# Substitutions in a nanobody against a Helicobacter HMA domain-containing protein

The target, an HMA domain-containing protein from Helicobacter: MQITLSVEGMKCGKCVDKIEKFVGEIEGVQMIEVNLEHKNVKVEFENPANEAAIREAILDAGFEVL

The starting nanobody (VHH): QVQLQESGGGLVQPGGSLRLSCAASGFTFSDYLMYWVRQAPGEGREWVSVIGAYGDYDYYADSVKGRFTIARDNVKNTLYLLMDSLKSDDTAVYYCAAAQSFKYRVEALEHWGQGTQVTVSS

The target site includes a helical surface (V16, D17, E20, K21, G24, E25), strand residues (Q30, M31, I32, E33, E44) and loop residues (G13, K14, I26, V29, E46). All structures and outcomes here are computed predictions, not laboratory measurements.

Each design is compared with the parent, the best design so far. Numbering is sequential along each chain and follows no antibody scheme. Substitutions are always in the binder, within its loops CDR1, CDR2 and CDR3.

## Design 1: Y to N at position 59

The starting nanobody cannot be placed reliably on the target, so Y59 in CDR2 has no known partners. Replacing its ring with a small amide is predicted to be harmful. The variant's placement is also uncertain, leaving no contacts to explain the result.

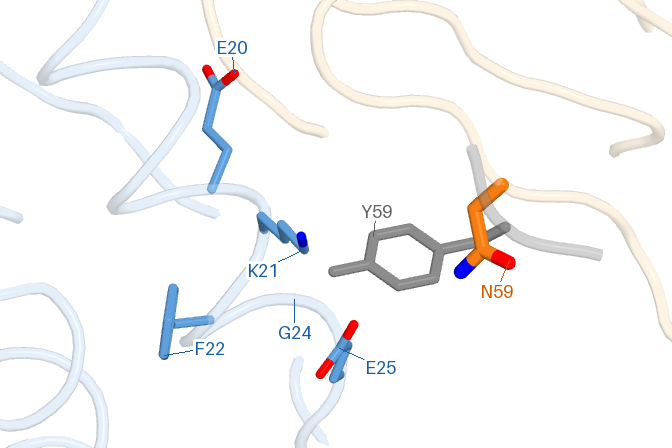
Y to N at position 59 near target E20, K21, G24 and E25, with the old side chain gray, the new one orange and target residues blue. Here and below, any dashes link polar atoms that lie close in one sampled model; the text counts only contacts that most of the models share.

## Design 2: S to G at position 101

S101 in CDR3, also without defined contacts, loses its side chain. The prediction is a harmless change, about level with the parent. The binding mode remains unresolved, and serine stays.

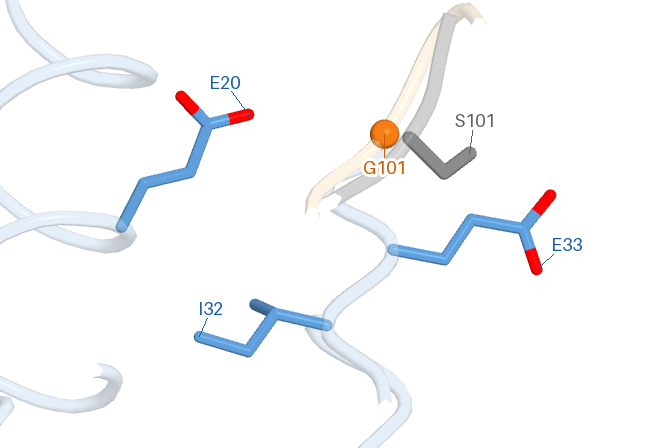
S to G at position 101, with target E20, I32 and E33.

## Design 3: Y to K at position 54

A flexible, positive lysine replaces Y54 in CDR2, whose partners are unknown. This is predicted to be harmful. With neither complex dependable, the cause stays open.

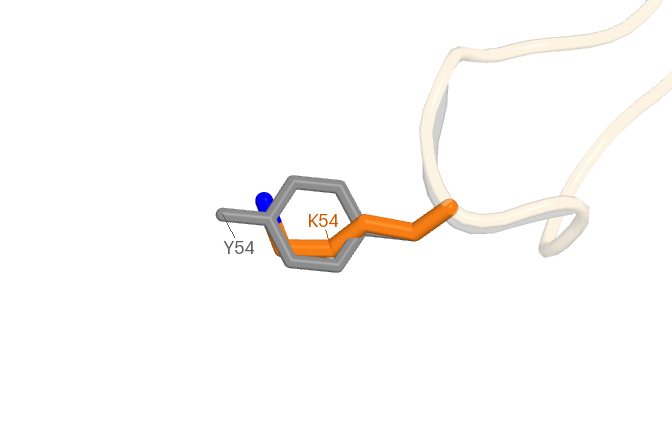
Y to K at position 54, with the old binder overlaid on the new pose and no target residue close enough to draw.

## Design 4: F to D at position 102, K to M at position 103

CDR3 gains an acid and loses a ring and a positive charge, neither with assignable contacts. The pair comes out as harmful in the prediction. No trustworthy complex emerges, and the starting nanobody remains the parent.

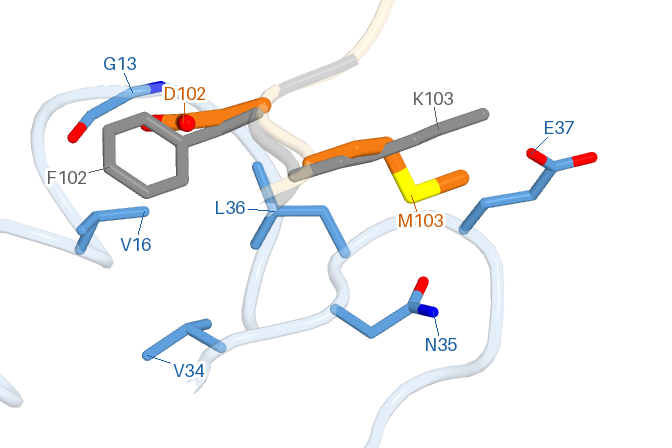
F to D at position 102 and K to M at position 103, with the old binder overlaid on the new pose near target G13, V16 and V34 through E37.

## Design 5: L to P at position 33, Y to R at position 104

Neither L33 in CDR1 nor Y104 in CDR3 has an established partner. Together, the substitutions are predicted to be helpful, and both enter the new parent.

Contacts can now be read. R104 rests against target Q30, and their backbones share a hydrogen bond, while P33 only grazes target E20. The pair may help CDR3 settle along the target strand, but neither substitution is tested alone.

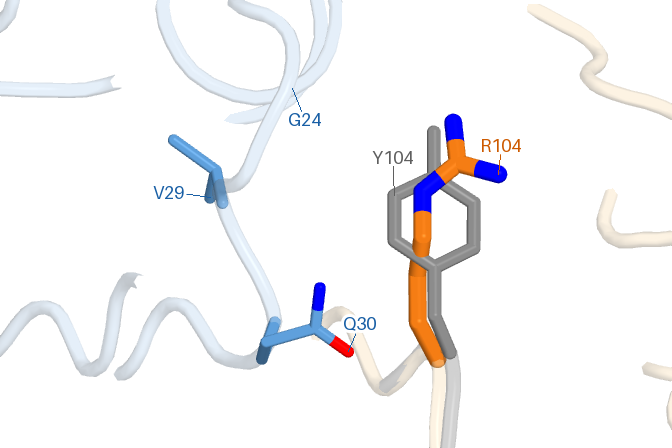
Y to R at position 104, with target G24, V29 and Q30.

## Design 6: Y to F at positions 54 and 57

Two CDR2 tyrosines lose their hydroxyls. In the parent, Y54 lies against target G13, K14 and D17, with a backbone hydrogen bond to D17. Y57 covers target D17, E20 and K21 and hydrogen-bonds to E20.

The predicted effect is harmful. The binder no longer has a reliable placement, perhaps partly because F57 cannot donate a side-chain hydrogen bond to E20, though position 54 may also contribute.

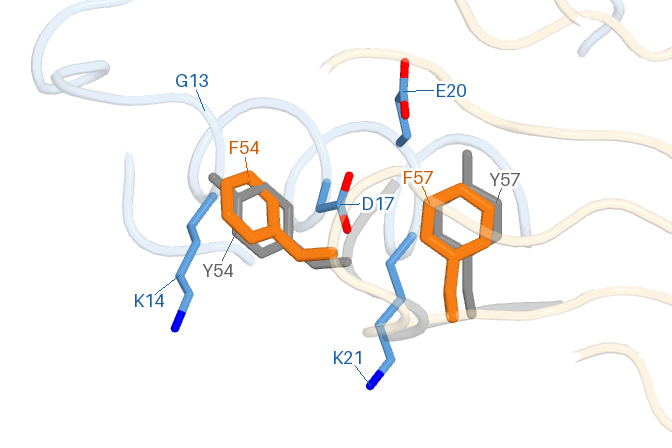
Y to F at positions 54 and 57, with target G13, K14, D17, E20 and K21.

## Design 7: Y to D at position 54, F to V at position 102

Y54 sits beside target G13, K14 and D17. F102 spans helix and strand, touching target E20, G24 and I32 while its backbone hydrogen-bonds to E20 and I32.

Replacing both is predicted to be very harmful, and the complex becomes uncertain. Aspartate could repel target D17, and valine may be too short to fill the ring's space; the two effects cannot be separated.

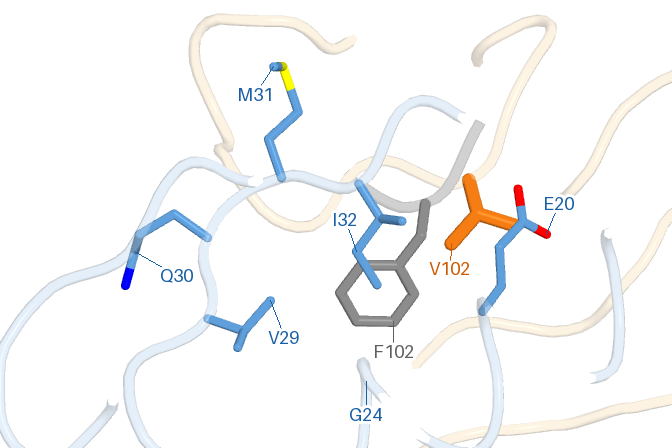
F to V at position 102, with target E20, G24 and V29 through I32.

## Design 8: R to K at position 105

R105 in CDR3 leans on target Q30 and forms salt bridges with E44 and E46. Lysine is predicted to be harmless, though no improvement, so arginine stays. K105 keeps the Q30 contact without either bridge, suggesting that a long, positive side chain near these acids is enough.

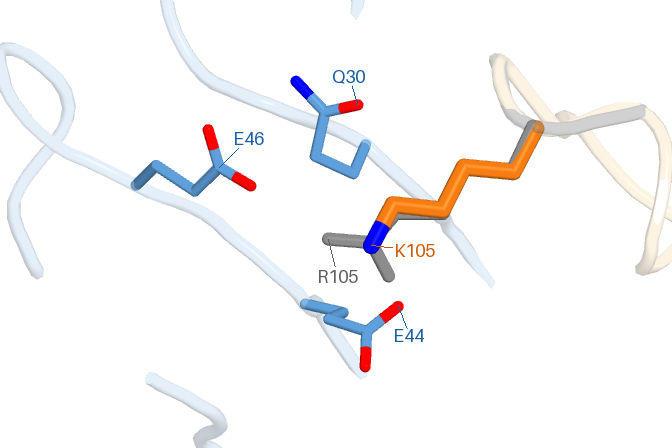
R to K at position 105, with target Q30, E44 and E46.

## Design 9: G to S at position 52, A to R at position 53

In CDR2, G52 just brushes target D17, and the A53 backbone hydrogen-bonds to it. The double substitution is predicted to be harmless but brings no gain, leaving the parent unchanged.

S52 presses against D17, while R53 keeps the backbone bond, contacts target V16 and D17, and forms salt bridges with D17 and E20. However, binder Y54, D56 and Y57 each lose a contact with D17, so gains and losses may cancel.

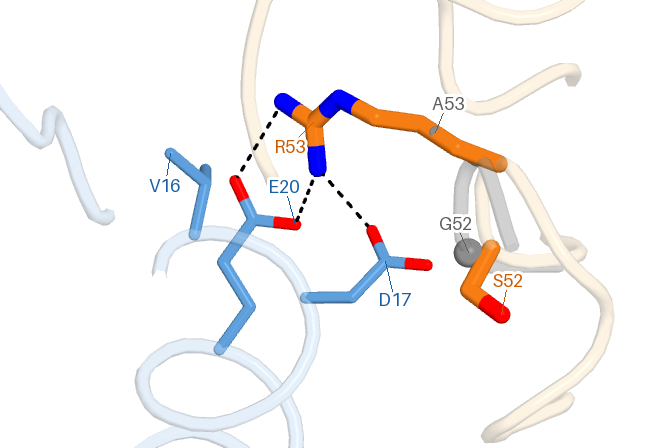
G to S at position 52 and A to R at position 53, with target V16, D17 and E20.

## Design 10: A to R at position 53

Here only A53, with its backbone bond to target D17, is replaced. The substitution is predicted to be very helpful and is carried forward.

R53 makes the same contacts as in design 9, and pairing its positive charge with target D17 and E20 probably drives the gain. Binder Y54 and D56 lose backbone bonds to D17, and Y54 leaves target G13, but Y54 and Y57 stay packed against D17. The comparison implies that serine at position 52 offsets the benefit, perhaps by crowding D17.

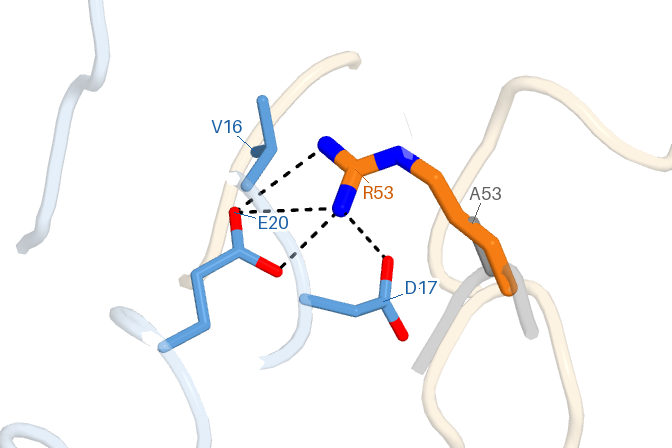
A to R at position 53, with target V16, D17 and E20.

## Design 11: Y to T at position 54, S to I at position 101

Y54 now rests on target K14 and D17, while S101 touches target E33 and hydrogen-bonds to the I32 backbone. Changing both is predicted to be harmful.

T54 scarcely reaches D17, and binder R53, D56 and Y57 lose contacts there too. I101 meets target M31 and E33 but has no hydroxyl for the I32 bond. Either a looser CDR2 or that missing bond could be responsible.

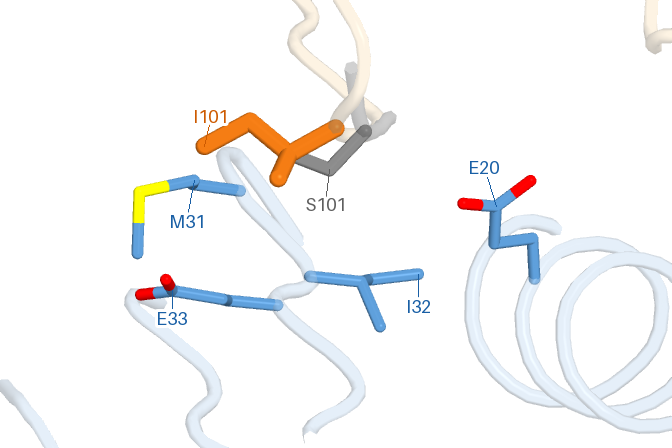
S to I at position 101, with target E20, M31, I32 and E33.

## Design 12: S to A at position 101, F to L at position 102

S101 bonds to the target I32 backbone, and the F102 ring lies among target E20, G24 and I32. The prediction for this pair is very harmful.

A101 makes only glancing contacts. L102 retains both backbone bonds and the E20 contact but no longer packs against G24 or I32. A new bond from binder R104 to the target V29 backbone evidently does not compensate. As in design 7, losing the ring is a plausible cause, although neither design isolates it.

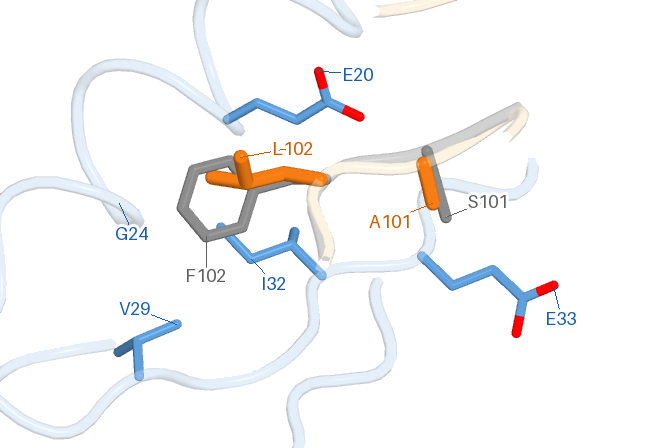
S to A at position 101 and F to L at position 102, with target E20, G24, V29, I32 and E33.

## Design 13: R to T at position 105

A short, neutral residue replaces R105, which contacts target Q30, E44 and E46. This is predicted to be harmful.

T105 keeps only Q30. Binder Y59 gains a bond to target E25, but S101, F102 and K103 lose contacts with target I32, E20 and M31, respectively. Since lysine loses the salt bridges without penalty, the likelier cause is the loss of charge or length, along with a disturbed CDR3.

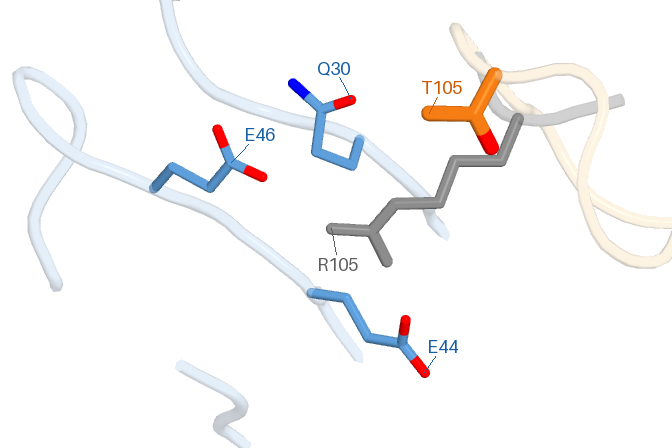
R to T at position 105, with target Q30, E44 and E46.

## Design 14: Y to E at position 57, R to T at position 105

Y57 lies across target D17, E20 and K21, and R105 pairs with target E44 and E46. Substituting both is predicted to be very harmful, with no dependable complex remaining. The drop exceeds that for T105 alone, probably because E57 removes aromatic packing and brings a negative charge toward two acids.

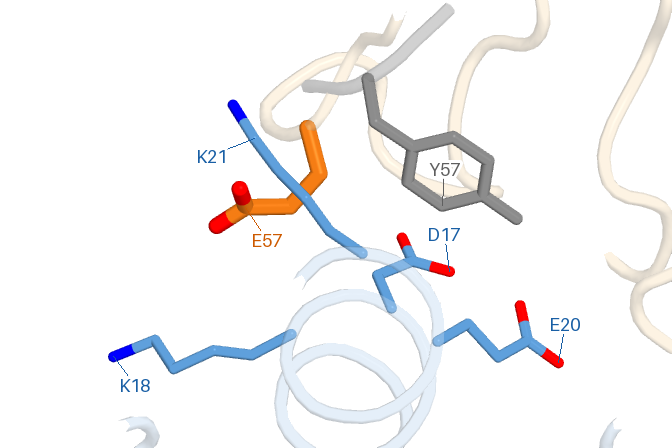
Y to E at position 57, with target D17, K18, E20 and K21.

## Design 15: Y to F at position 57, Y to M at position 59

Y57 hydrogen-bonds to target E20. Y59 sits on target G24 and E25 and bonds to the backbones of K21 and E25. A harmful effect is predicted for the pair.

F57 and M59 both still lie against the helix, but those hydrogen bonds vanish. Nearby, binder Y54 regains contacts with target G13 and D17, while D56 loses one with D17. Packing alone seems unable to replace the tyrosine hydroxyls, though their individual shares are unknown.

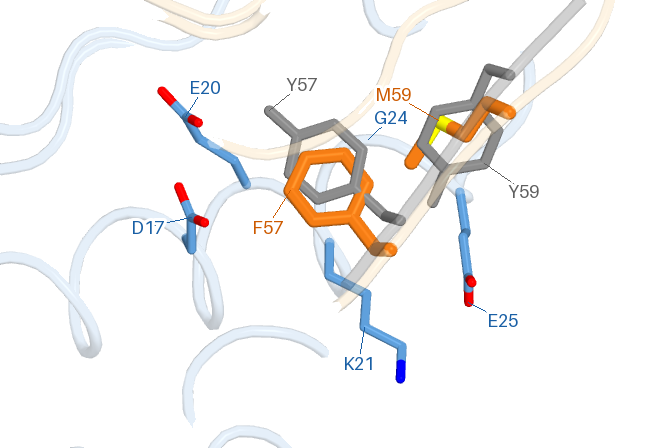
Y to F at position 57 and Y to M at position 59, with target D17, E20, K21, G24 and E25.

## Design 16: K to T at position 103

K103 in CDR3 touches target M31 and forms a salt bridge with E33. Threonine is predicted to be helpful and is kept.

T103 trades those contacts for a hydrogen bond to the target Q30 backbone. Binder R104 gains a bond to the target V29 backbone, and Y59 gains one to target E25. R105 settles against target E44 but loses its E46 bridge, and S101 loses its bond to target I32. Threonine favors extended backbones, which may fit CDR3 better to the target strand.

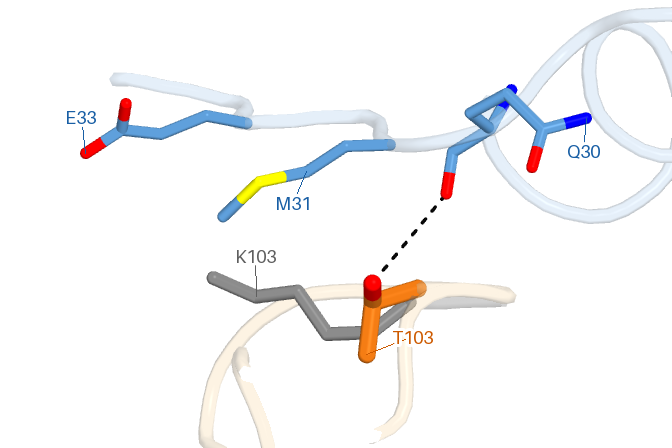
K to T at position 103, with target Q30, M31 and E33.

## The resulting nanobody

Design 16 is the best overall, predicted to be far better than the start and modelled with a confident interface. It carries L to P at position 33, A to R at position 53, K to T at position 103 and Y to R at position 104.

Its sequence: QVQLQESGGGLVQPGGSLRLSCAASGFTFSDYPMYWVRQAPGEGREWVSVIGRYGDYDYYADSVKGRFTIARDNVKNTLYLLMDSLKSDDTAVYYCAAAQSFTRRVEALEHWGQGTQVTVSS

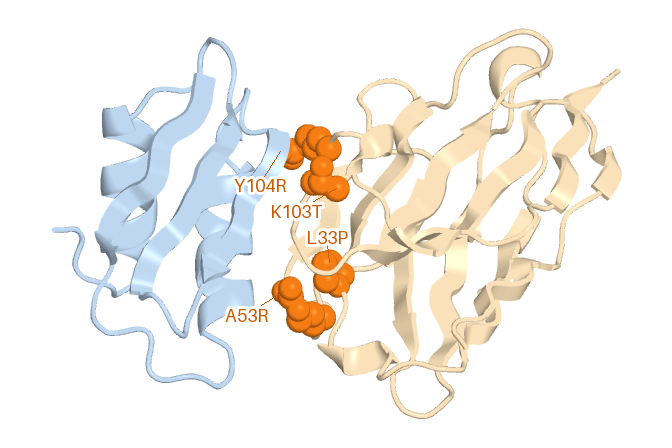
The whole complex, with the target pale blue, the binder pale orange and side chains that differ from the start as orange spheres.

## What this target wants from a binder

Along the target helix, the predictions favor a positive charge and aromatic side chains in CDR2. Arginine at position 53 pairs with target D17 and E20, and does better beside glycine than serine at position 52. Tyrosines at positions 54, 57 and 59 cover the helix and adjoining loop, with the latter two adding side-chain hydrogen bonds.

Along the strand, they favor a CDR3 that bonds to the target backbone. Phenylalanine at position 102 bridges helix and strand, threonine at 103 and arginine at 104 engage target V29 and Q30, and a long, positive residue at 105 faces target E44.

The predictions argue against acidic replacements near target D17 and E20, stripping the CDR2 hydroxyls, shrinking F102 or placing a short, neutral residue at position 105. All but the last of these cautions rest on paired substitutions. A salt bridge is not always worth keeping: at position 103, the residue that bonds to the target backbone is preferred.